Scientist: The target is mitochondrial monothiol glutaredoxin-5 from Schizosaccharomyces pombe.

Target sequence: MNSMFRFWIPKTSISMQLRMLSTQTRQALEQAVKEDPIVLFMKGTPTRPMCGFSLKAIQILSLENVASDKLVTYNVLSNDELREGIKEFSDWPTIPQLYINGEFVGGSDILASMHKSGELHKILKEINALAPEQPKDSEEETTKKD

Starting minibinder: SKLEKLKKKMEKEPEWEKYKKLWEEHEPAIEEMLESYEEYEDNEEFIDEQKKLLLAFFKNVLNQ

Here is the predicted structure of the unmutated complex.
């Protein structure tokens, strides 16, 4: 995934060229967000989020029990043009950004709100993006005492 | 601080030694995440909820 965007970076890159989203970059992003049911642009990876907002997004998706084969993540810290390009693509100024079936859903605060209301779970269930329900025993180590 | 309150609650977990290294590795991100909720700093219910979320995350990381 990340190698696709490195391939699109022109050799004559000038910092001022990043003000406009190129046709090629836009097309690559359009394909990327539609290629998998759930696409998350984040700082870091699902096991090592590099900022608190990305950690929050991963926590919410984990609580929703999203199937691992339905989620693809892009680490925007590996490519500055990806990081700025996705902000212009979505017209949303921050990372992380979640896409479901090619449609921008929101960042960490919107995901938290949708999780709390149950709306996020409903959407994920409708697209068959949830993993099989795990037995309660395997999750009993969550906050029983404190 | 929220970070100190959360850490104190995490340290009371029976299996804290299991998660201690993960806490240390992720502490900067945890602090940044907590700071995004400034209006909840004195809310004990918020801290309890954050502990629950963090334990679930650590369990996931350990199980891969």
């Amino acid at each position: 995934m990340n190698s696709m965007f490195r391939f699109w970076i022109p050799k004559t890159s000038i910092s001022m060229q990043l003000r406009m989203l190129s046709t090629q970059t836009r097309q690559a992003l359009e394909q990327a967000v539609k290629e998998d049911p759930i696409v998350l642009f984040m700082k870091g990876t699902p096991t090592r989020p590099m900022c608190g907002f990305s950690l929050k997004a991963i926590q919410i998706l984990s609580l929703e029990n999203v199937a691992s084969d339905k989620l693809v993540t892009y680490n925007v810290l590996s490519n500055d043009e990806l990081r700025e390009g996705i902000k212009e693509f979505s017209d949303w100024p921050t990372i992380p950004q979640l896409y479901i079936n090619g449609e921008f859903v929101g960042g960490s605060d919107i995901l938290a709100s949708m999780h709390k209301s149950g709306e996020l779970h409903k959407i994920l269930k409708e697209i068959n993006a949830l993993a099989p329900e795990q037995p309660k025993d395997s999750e009993e180590e969550t906050t029983k005492k404190d | 601080s929220k970070l100190e309150k959360l850490k104190k609650k995490m340290e009371k977990e029976p299996e804290w030694e299991k998660y201690k290294k993960l806490w240390e590795e992720h502490e900067p991100a945890i602090e940044e995440m907590l700071e995004s909720y400034e209006e909840y700093e004195d809310n004990e219910e918020f801290i309890d909820e954050q502990k629950k979320l963090l334990l679930a995350f650590f369990k996931n990381v350990l199980n891969q």

All structures and binding changes discussed here are computational predictions, unconfirmed by measurement.

What does Phe57Ile do to the binder?

Colleague: It is strongly disfavored by the calculation. Phe57, in helix 3, rests against the target's Pro49, Leu55 and Ile58, and with isoleucine the binder cannot be placed reliably. A smaller, branched side chain probably cannot cover this hydrophobic patch as a ring does. Phe57 stays.

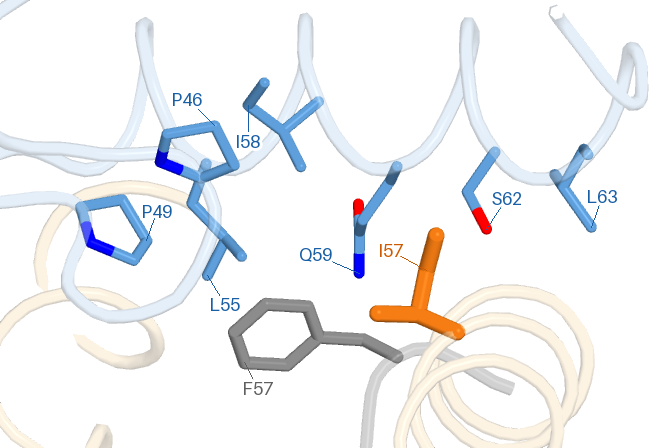
Phe57Ile near target Pro49, Leu55 and Ile58, with the old side chain gray, the new one orange and target residues blue. Here and below, any dashes link polar atoms that lie close in one sampled model; the text follows the consensus of the predictions, so the two can differ.

Scientist: What about Lys51Leu, in the same helix?

Colleague: It is predicted to be harmless, but brings no gain and is not kept. Neither side chain holds a steady contact with the target. The binder shifts, and its hydrogen bond to target Gly52 passes from Glu32 to the backbone of Ala29, with no net effect.

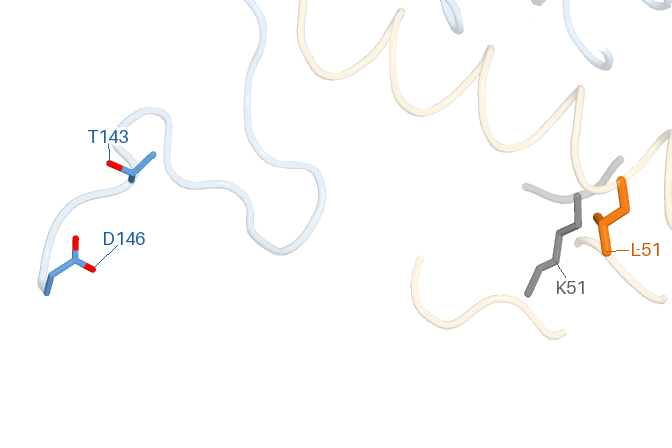
Lys51Leu, with target Thr143 and Asp146.

Scientist: And Lys51Tyr?

Colleague: The modelled interaction is again about the same, so lysine remains. Tyrosine also fails to engage the target. Elsewhere, binder Glu39 and Tyr40 pick up polar contacts with target Lys116, while Phe57 loses touch with target Ile58. Position 51 seems to matter little for binding.

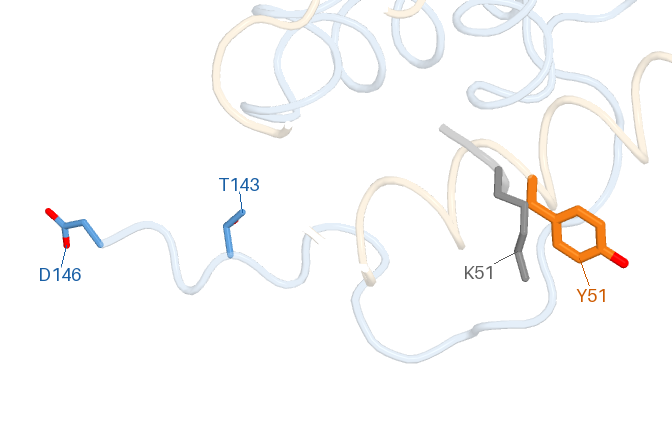
Lys51Tyr, with target Thr143 and Asp146.

Scientist: How does Leu53Thr fare?

Colleague: It is expected to reduce affinity. Leu53, in helix 3, lies against target Leu63, and the threonine variant has no dependable docking arrangement. Threonine is shorter and more polar, so it is probably a poorer partner for a leucine. The starting sequence is still the working design.

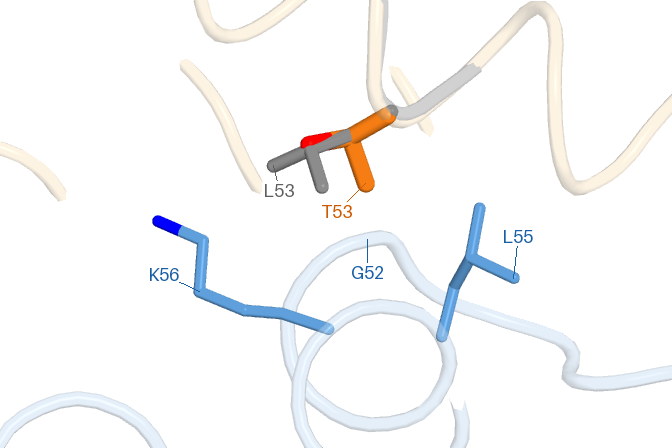
Leu53Thr, with the old binder overlaid on the new pose, near target Gly52, Leu55 and Lys56.

Scientist: What happens with His26Gln, in helix 2?

Colleague: The modelled interaction gets much stronger. Histidine touches target Pro49; glutamine keeps that contact and adds a hydrogen bond to the proline's backbone. Its flexible amide may fit this loop better than histidine does, though that need not make the bond itself essential. This variant becomes the working design.

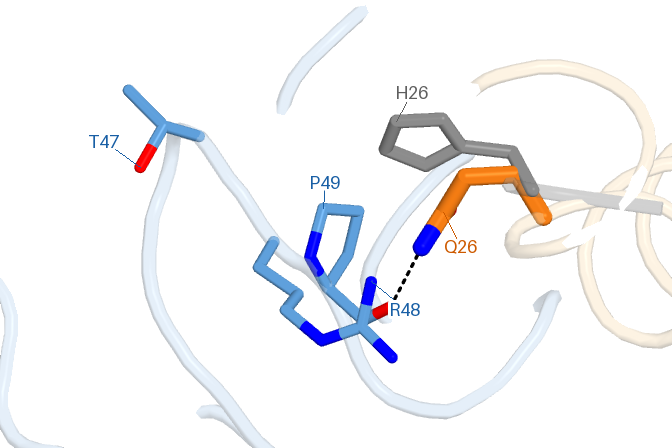
His26Gln beside target Thr47, Arg48 and Pro49.

Scientist: On that background, what does Met33Ala do?

Colleague: It is predicted to be very harmful. Met33, in helix 2, reaches target Gly52, Leu55 and Lys56, whereas alanine falls short of Leu55. Binder Ala29 and Ile30 now touch that leucine, but apparently cannot make up for the missing bulk. Methionine is retained.

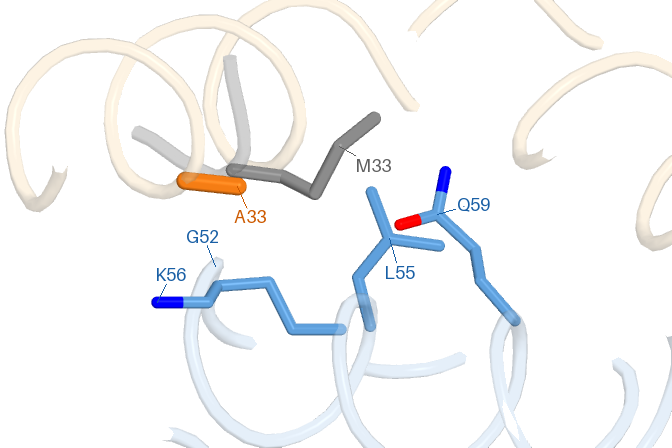
Met33Ala facing target Gly52, Leu55, Lys56 and Gln59.

Scientist: And its neighbour, with Glu32Ala?

Colleague: The modelled interaction gets much weaker, so the mutation is dropped. Glu32 hydrogen-bonds to the backbone of target Gly52 and sits against Gly52 and Phe53. With alanine, the binder's placement becomes uncertain. Gly52 begins a target helix, where exposed backbone NH groups often welcome a carboxylate, which could explain the loss.

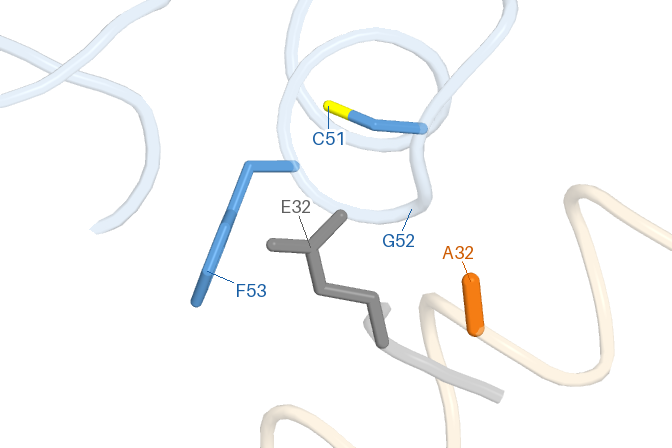
Glu32Ala beside target Cys51, Gly52 and Phe53.

Scientist: What comes of Ser36Gly, a turn further along?

Colleague: The calculation strongly disfavors it. In the working design, Ser36 touches target Phe53 and hydrogen-bonds to target Lys56, while the glycine variant yields no trustworthy complex. Glycine removes the hydroxyl and may also loosen helix 2, and these effects cannot be separated here. Serine stays.

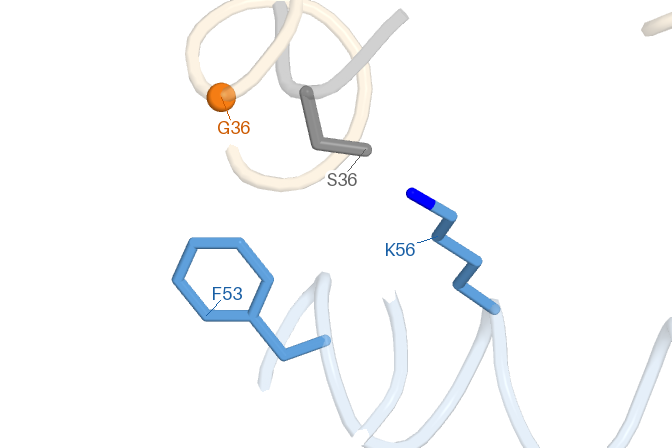
Ser36Gly near target Phe53 and Lys56.

Scientist: What is the prediction for Met33Tyr?

Colleague: It is expected to enhance affinity, and it joins Gln26 in the working design. Tyrosine preserves the contacts with target Gly52, Leu55 and Lys56, and extends to Gln59, forming a hydrogen bond. Target Lys56 also swaps its hydrogen-bond partner from binder Ser36 to Gln50. Together with the alanine result, this suggests that the site rewards a large side chain, perhaps especially one with a polar tip.

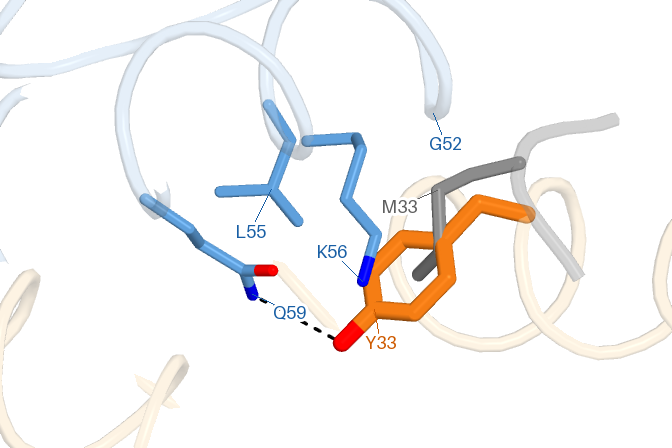
Met33Tyr facing target Gly52, Leu55, Lys56 and Gln59.

Scientist: How about Lys59Tyr, in the binder's helix 3?

Colleague: Affinity is expected to fall sharply, so lysine is kept. Neither residue contacts the target consistently. Elsewhere, some contacts go, including binder Tyr33 with target Lys56, and others appear, including a salt bridge from binder Glu25 to target Arg48. These mixed changes do not explain so large a loss.

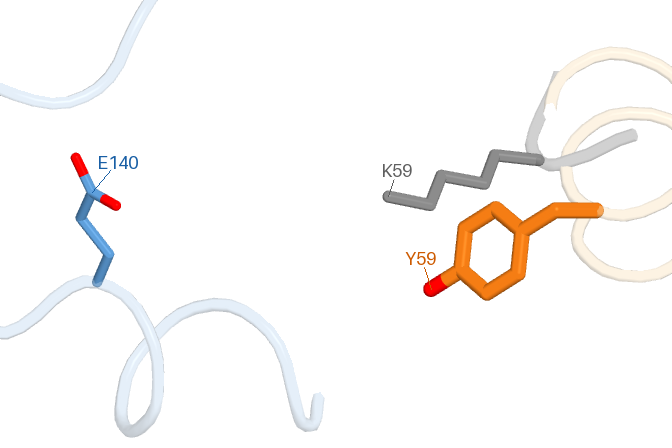
Lys59Tyr, with target Glu140.

Scientist: What does Phe57Trp give?

Colleague: It is slightly favored by the calculation and is carried forward. Tryptophan still covers target Pro49, Leu55, Ile58 and Gln59, while also reaching Thr47 and hydrogen-bonding to the backbone of Pro46. Given the isoleucine result, a broad aromatic face is probably the main requirement, with the indole's extra reach and NH adding a little.

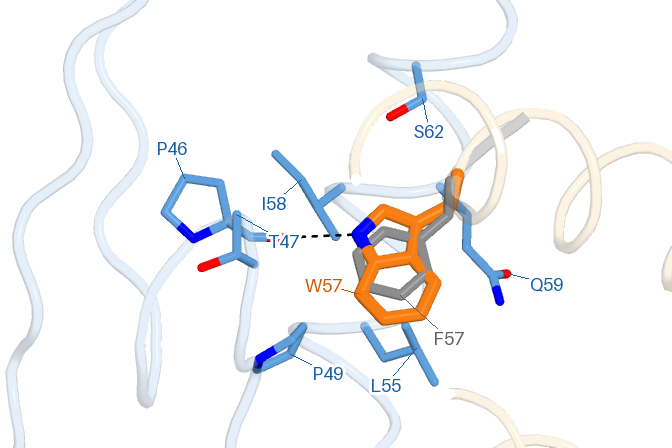
Phe57Trp among target Pro46, Thr47, Pro49, Leu55, Ile58 and Gln59.

Scientist: And Asn60Ile?

Colleague: That mutation is predicted to be harmful and is set aside. Asn60, late in helix 3, touches target Ser62 and hydrogen-bonds to it. Isoleucine still touches the serine but cannot form the bond. Although polar contacts appear elsewhere, the serine's hydroxyl seems to prefer a polar partner here.

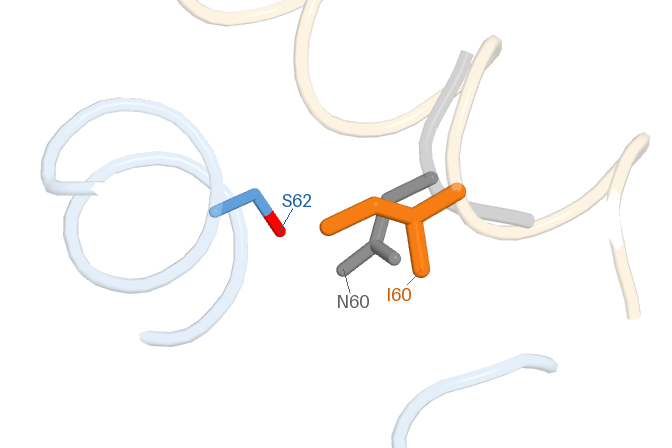
Asn60Ile beside target Ser62.

Scientist: How does Ala29Phe, in helix 2, turn out?

Colleague: The modelled interaction gets slightly stronger. Alanine touches target Leu55, whereas phenylalanine lies along the target loop at Pro49, Met50 and Cys51. Binder Glu25 also gains a salt bridge to target Arg48. The ring probably buries more nonpolar surface, though giving up Leu55 may limit the benefit. The working design takes Phe29.

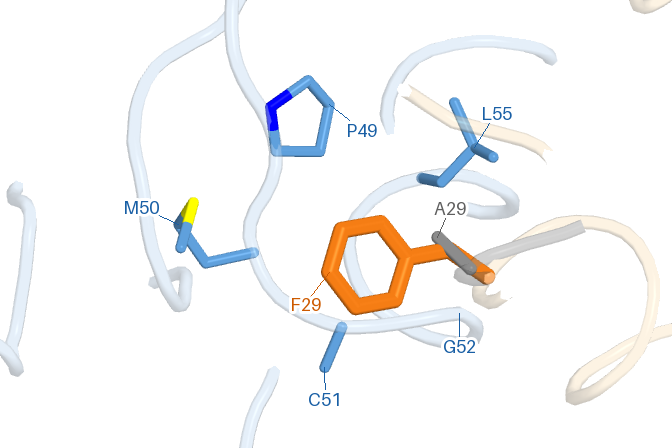
Ala29Phe near target Pro49, Met50, Cys51 and Leu55.

Scientist: What about Glu39Asp?

Colleague: Predicted affinity is essentially unchanged, and glutamate stays. In this comparison neither residue, in the loop after helix 2, makes a lasting target contact. Shortening the side chain while keeping its charge presumably disturbs little.

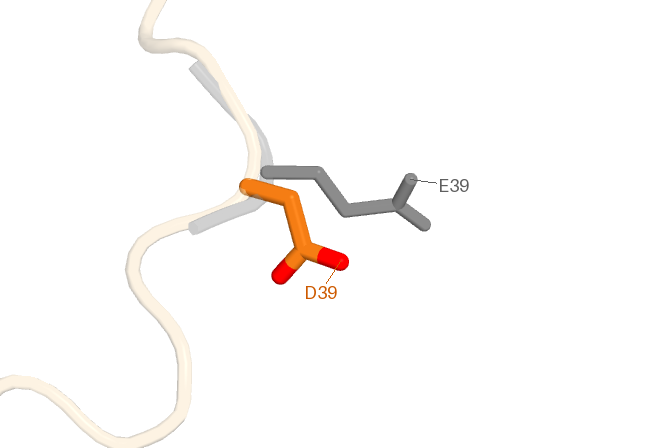
Glu39Asp, with no target residue close enough to be drawn.

Scientist: And Gln26Phe?

Colleague: It is predicted to be helpful and is adopted. Glutamine's hydrogen bond to the backbone of target Pro49 disappears, and the ring settles against Arg48 and Pro49 instead. Elsewhere, binder Ser36 regains its bond to target Lys56, and binder Glu39 pairs with target Lys116. So the hydrogen bond at position 26 is dispensable in this background. Fit against the loop may be what counts, achieved by an amide or, better here, a nonpolar ring.

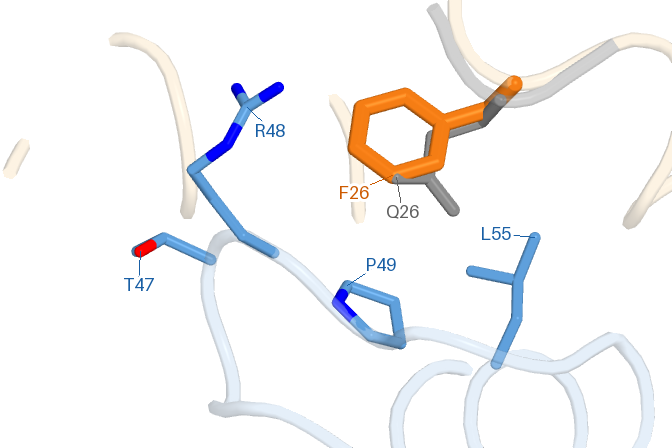
Gln26Phe near target Thr47, Arg48, Pro49 and Leu55.

Scientist: Which design comes out best overall?

Colleague: The one carrying His26Phe + Ala29Phe + Met33Tyr + Phe57Trp. The calculation favors it strongly over the start, and its interface is predicted with confidence.

Final sequence: SKLEKLKKKMEKEPEWEKYKKLWEEFEPFIEEYLESYEEYEDNEEFIDEQKKLLLAWFKNVLNQ

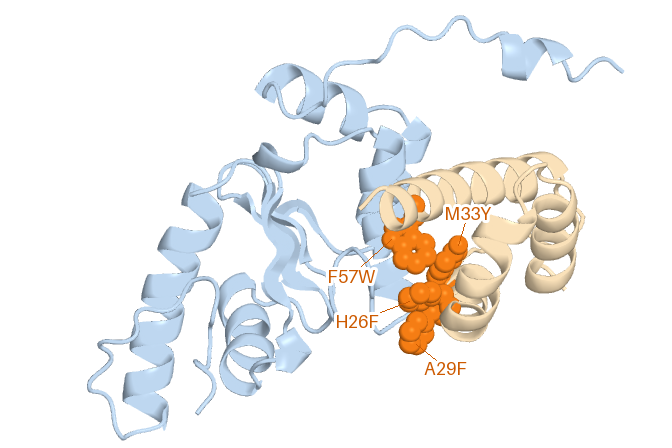
The whole final complex, with the target pale blue, the binder pale orange and side chains that differ from the start as orange spheres.

Scientist: What does this target want from a binder, then?

Colleague: The predictions favor aromatic side chains against the target's Pro46 to Cys51 loop and the helix that follows. On binder helix 2, Phe26 and Phe29 cover the loop, while Tyr33 spans target Gly52 to Gln59. From helix 3, Trp57 covers the patch around target Pro49, Leu55 and Ile58, and Leu53 gives target Leu63 a hydrophobic partner.

They also favor keeping particular polar groups around that core: binder Glu32 at the backbone of target Gly52, Ser36 near target Phe53 and Lys56, and Asn60 at target Ser62. The mutations tried at binder positions 39 and 51 make little predicted difference. The changes to avoid are shrinking positions 33, 53 or 57, stripping the polar groups from 32, 36 or 60, and placing tyrosine at 59, which is strongly disfavored even without a steady target contact.